# Mutating a nanobody against cyanobacterial FraH

Target, protein FraH from Cyanophyceae (possibly a single domain): MEMPQGLEIIHIGKPNEQIPPDLDVSGLPDADVVSRIHADIRNEAGIFYIEDVGSSNGTYINYNALSPGNRHRLRPGDRISLGKGDLVTFIFQLS

Starting nanobody: QVQLQESGGGLVQPGGSLRLSCAASGTDQKIIVMGWYRQAPGKERELVASILGVIIIIYAESVEGRFTISRDNVKNTLYLQMNSLKPEDTAMYYCRDSLRKSWGQGTQVTVSS

The two are predicted to dock like this:
Amino acid sequence: MEMPQGLEIIHIGKPNEQIPPDLDVSGLPDADVVSRIHADIRNEAGIFYIEDVGSSNGTYINYNALSPGNRHRLRPGDRISLGKGDLVTFIFQLS
Amino acid sequence: QVQLQESGGGLVQPGGSLRLSCAASGTDQKIIVMGWYRQAPGKERELVASILGVIIIIYAESVEGRFTISRDNVKNTLYLQMNSLKPEDTAMYYCRDSLRKSWGQGTQVTVSS
């Protein structure tokens, strides 16, 4: 993924002083279930992974909880939910 | 400072299609995170689709498979192709540059018979 120079990580969450998000969900309905520092998408040589980086309410890939510290190799069509209740959900695709 | 201008909205029947455009100007730096959001009357603004960097795309679940986001880097323009439109897609659609926290003025999409 083409990021600012030197970065191969997309930070997902809400505004904060430590790690500003690249995908800021603070304007979305139900963003309260999403942590300020929630999840990262990492590009490693064209292979994309998602990792929950300490969220309060978890990250779910295709309805399965992703354990913090573990990472999931993202494939097109994967369903990503941030926090409980399927309230903040996205479909991952590649162009 | 980046300027964003949406166009392509209008009135369309259910099952129809529209293509939204968002022309970006006021910067020669590549816009890395751009997306489409929408706001229906009485509802909060919601994400429709976003390009994250060069090749990562995310879609709201409700539009996946019907809408396609794309970008023309030569024209510095973001597109949203909307197919199989439903009345629940009726909203003001906004373009956003997330890095510069800029919004466009919006373009109205109305889907009704």

Residues are numbered sequentially along each chain, not by an antibody scheme. Nothing was assayed; all structures and effects on binding are model predictions.

The site centred on the target's last strand, T89 to L94, and terminal S95. The nanobody's CDR2 lay alongside, binder I55, I57 and Y59 pairing backbone to backbone with target S95, Q93 and I91. Binder L52, I56 and I58 covered a hydrophobic surface made of target I10, L23, F48, F90 and F92. In the framework, Y37 and L47 rested on target L28, E61 made a salt bridge with target R79, and E64 hydrogen-bonded to target Q93.

Each step mutated the baseline, the best design so far. Mutations always refer to the binder and came in groups, so their individual effects are inferences.

## 1. I32V, Y59I, S98Y

I32V, Y59I and S98Y made the nanobody bind worse in the model. V32 shifted from target P4 to Q5. I59 kept the strand pairing and added packing on target I91, while Y98 in CDR3 reached target D22 and L23. These richer contacts do not explain the loss.

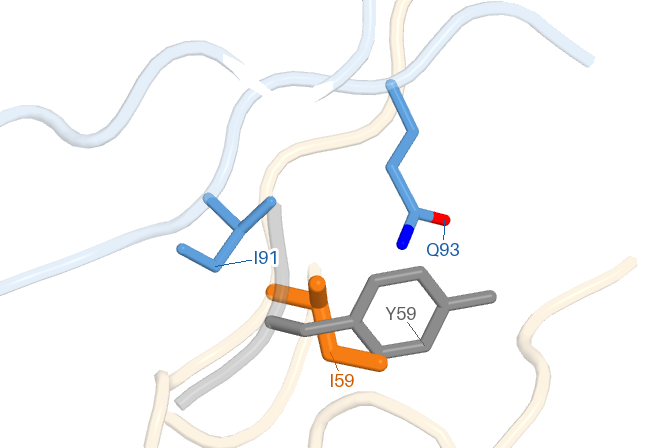
Y59I beside target I91 and Q93, with the old side chain gray, the new one orange and target residues blue. Dashes in these pictures mark polar contacts in a single prediction; the discussion ignores those that don't recur across predictions.

## 2. I32V, I55M, I58V

The prediction for I32V, I55M and I58V was essentially no change. V32 lost target P4, M55 kept target F48 but not L94, and the shorter V58 kept target F90 but not L23. Those contacts seemed dispensable, unless M55's added backbone hydrogen bond to target S95 compensated.

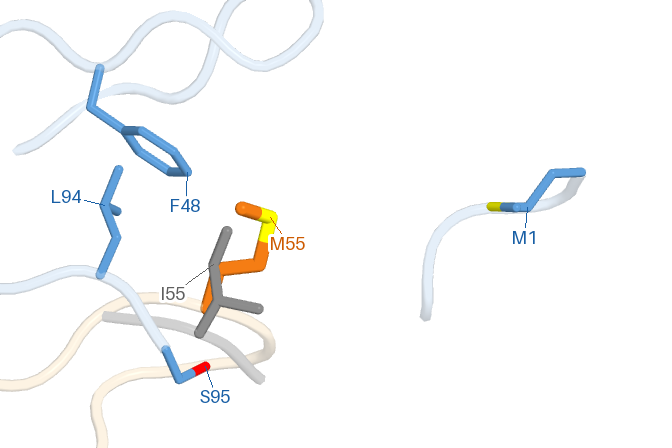
I55M near target F48, L94 and S95.

## 3. L52F, I58F, Y59K

L52F, I58F and Y59K were expected to weaken binding greatly, and the complex could not be modelled reliably. Aliphatic side chains at 52 and 58 had fitted against target I10, L23 and F90. The rings may have crowded that surface, though the lysine replacing Y59 beside target Q93 could also have contributed.

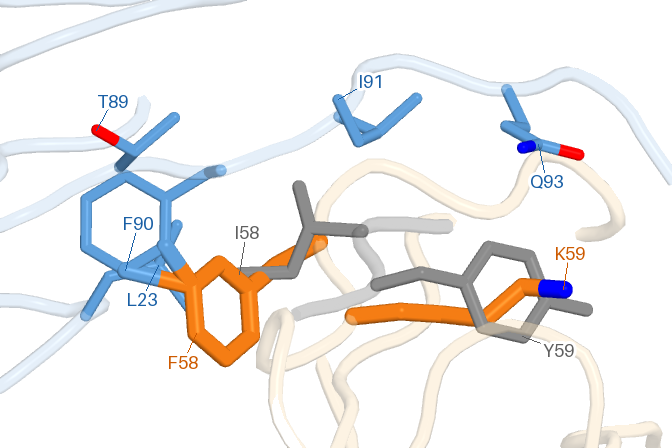
I58F and Y59K with target L23, F90, I91 and Q93.

## 4. L52W, I57S

With L52W and I57S, the modelled interaction was weakened. The bulky tryptophan kept target I10 but exchanged L23 for I41, and the nanobody shifted on the target. S57 still paired with the backbone of target Q93 but no longer packed against Q93 or S95.

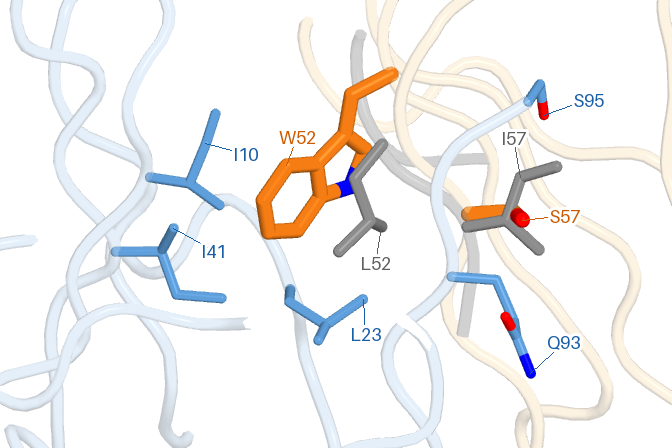
L52W and I57S among target I10, L23, I41, Q93 and S95.

## 5. V54I, I55L, Y59L

Given V54I, I55L and Y59L, the variant was expected roughly to equal the baseline. Position 54 still only grazed target S95. L55 lost target L94, and binder E64 lost its hydrogen bond to target Q93, but the strand pairing held. Leucine packed on Q93 as Y59 had, so a ring there appeared optional.

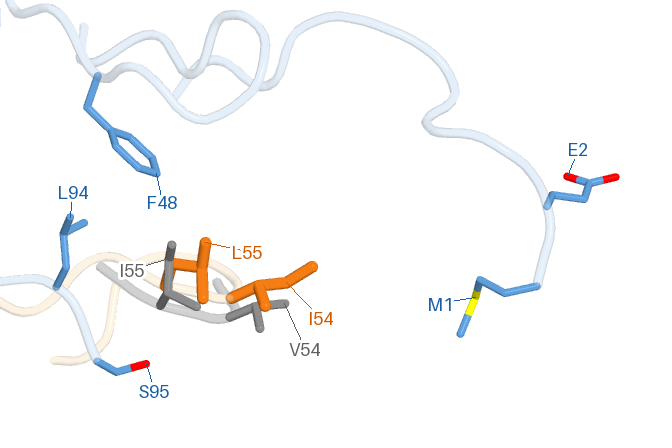
I55L and V54I near target F48, L94 and S95.

## 6. K30R, I57W, I58S

K30R, I57W and I58S hurt predicted binding badly, leaving no trustworthy placement. K30 in CDR1 had made no lasting contact, so suspicion fell on the strand. Serine removed the hydrophobic side chain facing target L23 and F90, and tryptophan added bulk beside target Q93.

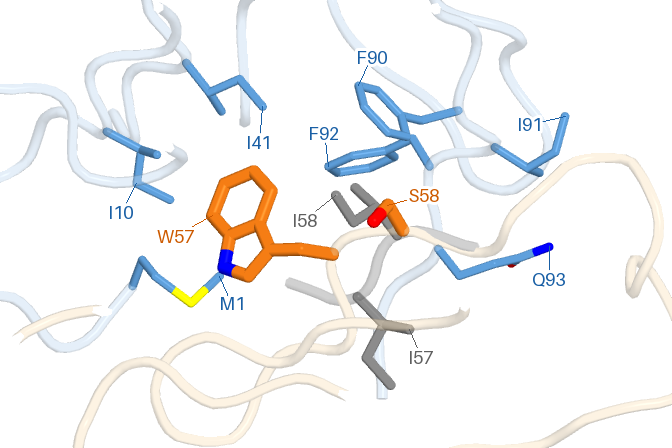
I57W and I58S, laid onto the earlier design's pose, with target F90, F92 and Q93.

## 7. V33K, V54K, I58L

V33K, V54K and I58L made the nanobody bind far better in the model. V33 in CDR1 had only brushed target D22; lysine packed against it and formed a salt bridge. K54 hydrogen-bonded to target E8 through its own backbone. L58 traded target L23 for F92 while keeping F90. Charge complementarity and a better hydrophobic fit were both plausible causes, and all three mutations entered the baseline.

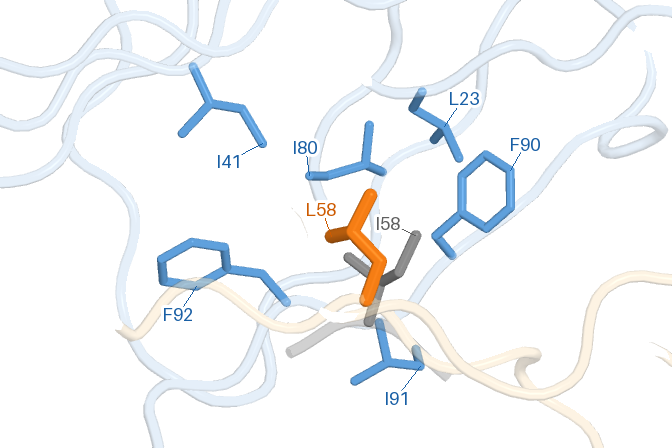
I58L with target L23, F90 and F92.

## 8. K33L, G53Y, L58Y

The prediction for K33L, G53Y and L58Y was a large loss, with no dependable structure. Leucine removed the charge that had paired with target D22. Tyrosines replaced a glycine close to target E8 and I10 and the leucine seated on target F90 and F92, perhaps overfilling both places.

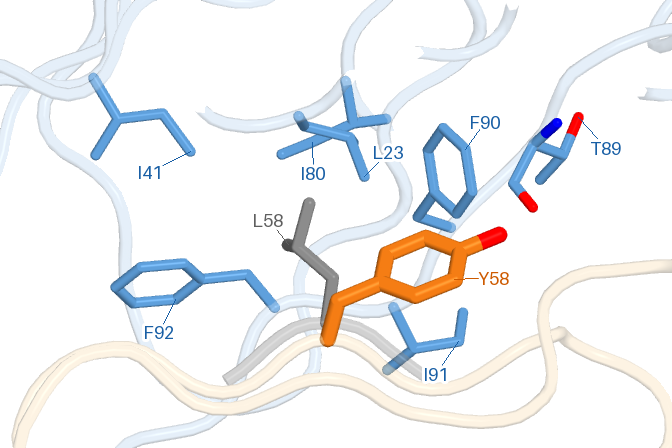
L58Y, laid onto the earlier design's pose, with target L23, F90 and F92.

## 9. G53E, L58I, S98T

G53E, L58I and S98T were expected to weaken binding sharply. E53 packed on target I10, bringing an acid near target E8. I58 swapped target F92 for L23 again, and T98 lost a marginal contact with target D22. Binder K33 also stopped packing on D22, and K54 lost its bond to E8.

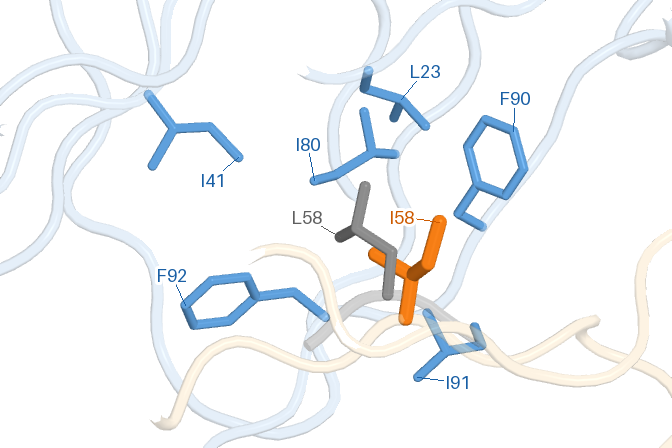
L58I with target L23, F90 and F92.

## 10. L52T, K54Y, Y59M

With L52T, K54Y and Y59M, the modelled interaction was greatly weakened. The smaller T52 held target I10 but not L23, Y54 made no bond to target E8, and M59 kept its backbone pairing without packing on target Q93. Framework contacts rearranged too, with Y37 leaving target L28.

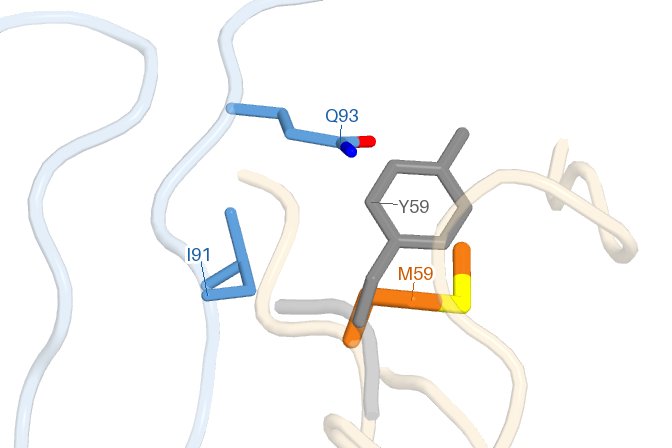
Y59M beside target I91 and Q93.

## 11. L52Q, I55N, S98H

Given L52Q, I55N and S98H, the variant was expected to fall short of the baseline. Q52 still reached target I10 and L23, but set a polar amide against hydrocarbon, a plausible cost. N55 gave up target F48 and L94 while staying paired with S95. H98, like serine, made only glancing contact.

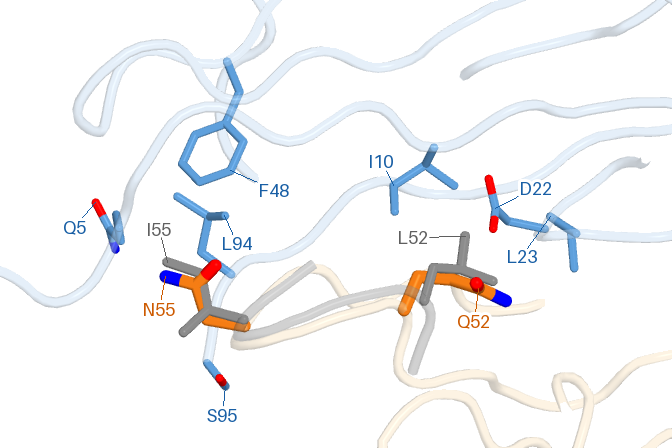
I55N and L52Q with target I10, L23, F48, L94 and S95.

## 12. S50K, G53A, Y59V

S50K, G53A and Y59V hurt predicted binding severely. Their own contacts changed little: K50 still skimmed target L23, A53 skimmed target E8 and I10, and V59 kept the tyrosine's partners. However, binder K54 lost its bond to E8. Even a methyl at 53 may have disturbed a backbone conformation suited to glycine.

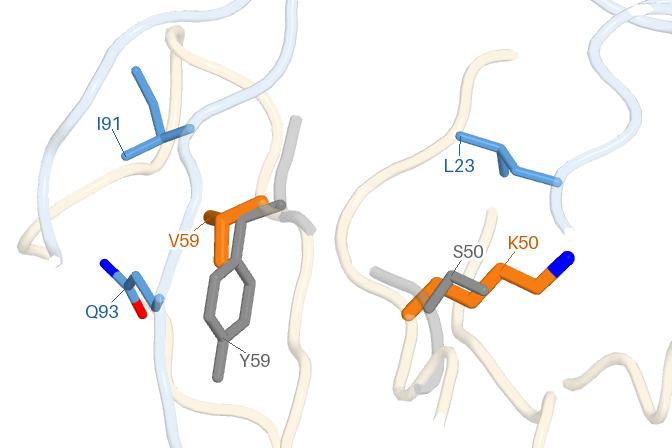
Y59V and S50K with target L23, I91 and Q93.

## 13. L52P, L58I, Y59S

L52P, L58I and Y59S made the nanobody bind worse in the model. P52 kept target I10 and L23, and I58 added L23 to target F90 and F92, but S59 no longer packed on target Q93. Binder L47 left target L28, and binder E44 came close to target D30, a potentially repulsive pair.

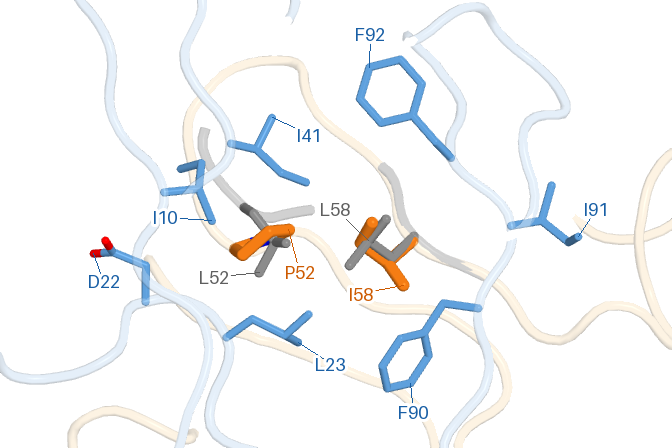
L58I and L52P with target I10, L23, F90 and F92.

## 14. D28G, L52F, I56L

The prediction for D28G, L52F and I56L was a steep loss. Binder position 28 remained outside the interface, L56 kept target F48 and F92, and F52 extended to target D22. Yet binder Y37 and L47 both left target L28, and K54 lost target E8, suggesting that the nanobody had been nudged out of place.

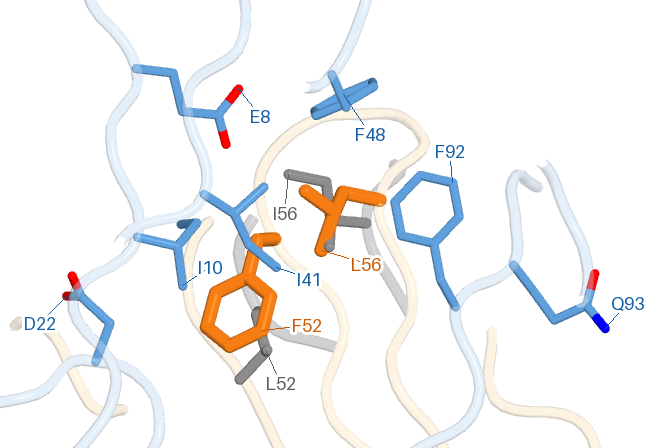
I56L and L52F with target I10, D22, F48 and F92.

## 15. S50R, L52Q, G53L

S50R, L52Q and G53L were expected to weaken binding substantially. R50 now packed on target L23, which Q52 no longer reached, and L53 pressed on target I10. As in step 9, a side chain at 53 coincided with losing K33's packing on target D22 and K54's bond to target E8.

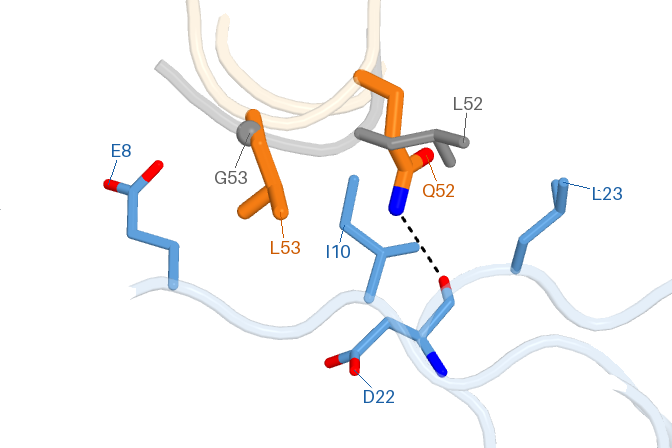
L52Q and G53L with target E8, I10, D22 and L23.

## 16. I32D, I55N

With I32D and I55N, the modelled interaction was strengthened, and both were carried forward. Position 32 had no stable target contact before or after. N55 shed the packing on target F48 and L94 but retained the backbone bond to S95. The contacts do not explain the gain, though they suggest that 55 need not be hydrophobic and that I55N was not the main problem in step 11.

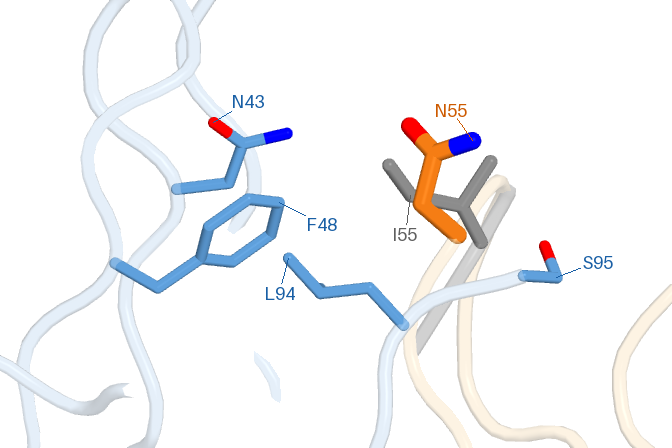
I55N near target F48, L94 and S95.

## 17. I57L, R96H, S98Y

Given I57L, R96H and S98Y, the variant was expected to surpass the baseline, which it replaced. L57 kept the strand pairing and added target L94 to its packing on Q93 and S95. H96 gave up arginine's faint contact with target D24, while Y98 settled on target L23. Broader packing may have helped, although S98Y had also been in the weaker variant of step 1.

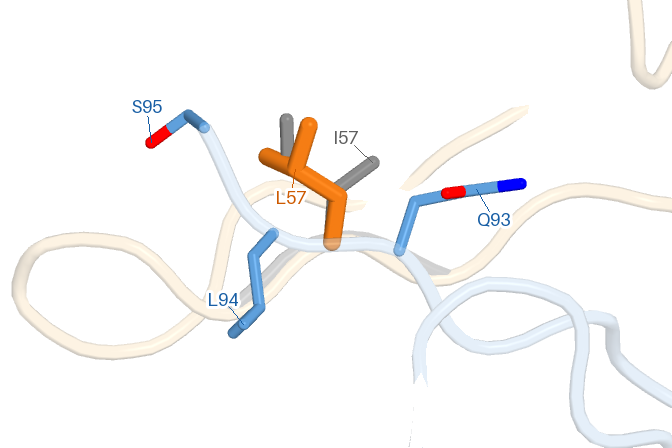
I57L against target Q93, L94 and S95.

## 18. I56E, L57F, Y98N

I56E, L57F and Y98N hurt predicted binding heavily. E56 lost target I41 and placed a carboxylate among target F48, F92 and L94, probably at a desolvation cost. F57 packed only on target S95, and N98 left target L23 to hydrogen-bond with D22. A new salt bridge between binder K33 and target E8 did not compensate.

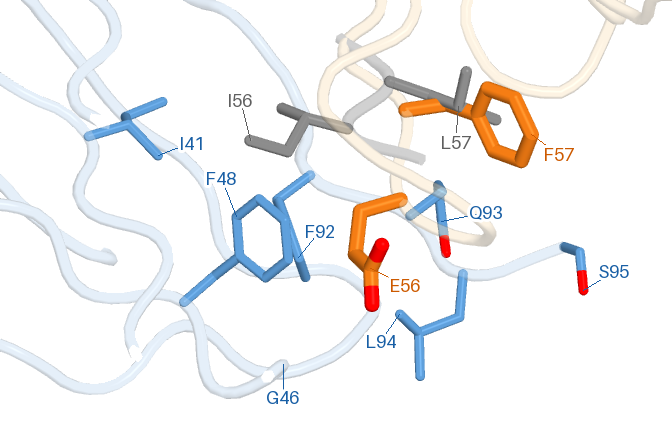
I56E and L57F with target I41, F48, F92, L94 and S95.

## 19. I56F, Y59F

I56F and Y59F made the nanobody bind worse in the model. F56 added target I10 to the I41, F48 and F92 that isoleucine had covered, and F59 kept the tyrosine's contacts. Binder N55 gained a hydrogen bond to target S95, but K54 lost its bond to target E8, perhaps because the larger side chain at 56 displaced the loop.

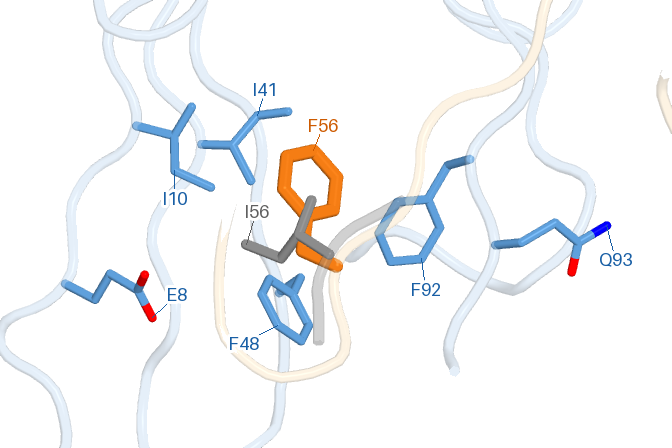
I56F among target E8, I10, I41, F48 and F92.

## The final design and what FraH wants

The best design came from step 17 and carried I32D, V33K, V54K, I55N, I57L, I58L, R96H and S98Y. It was predicted to bind far better than the start, with a confidently modelled interface.

Final nanobody: QVQLQESGGGLVQPGGSLRLSCAASGTDQKIDKMGWYRQAPGKERELVASILGKNILLYAESVEGRFTISRDNVKNTLYLQMNSLKPEDTAMYYCHDYLRKSWGQGTQVTVSS

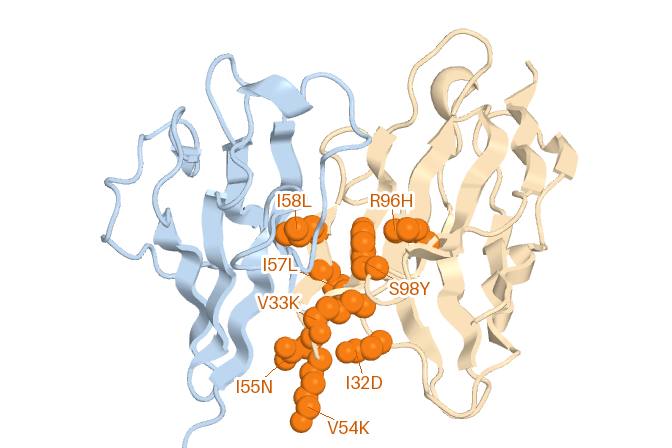
The whole final complex, with the target pale blue, the binder pale orange and side chains that differ from the start as orange spheres.

The predictions favor a CDR2 strand whose positions 55, 57 and 59 pair with target S95, Q93 and I91, supported by medium-sized aliphatic side chains: L52 on target I10 and L23, I56 on I41, F48 and F92, L57 along Q93 to S95, and L58 on F90 and F92. Position 55 can be polar, and 59 accepted tyrosine or leucine.

Around that core, they favor lysine at 33 facing target D22, G53 followed by K54 with its backbone bonded to target E8, and tyrosine at 98 on target L23. The framework contributes Y37 and L47 on target L28, E61 against target R79, and E64 against target I91 and Q93, though none of these was mutated.

They argue against replacing L52 or G53, rings or serine at 58, and an acid or ring at 56, with the caveat that no mutation was tried alone. Extra contacts were no guarantee: several variants gained some, lost the bond to target E8, and were predicted to bind less well.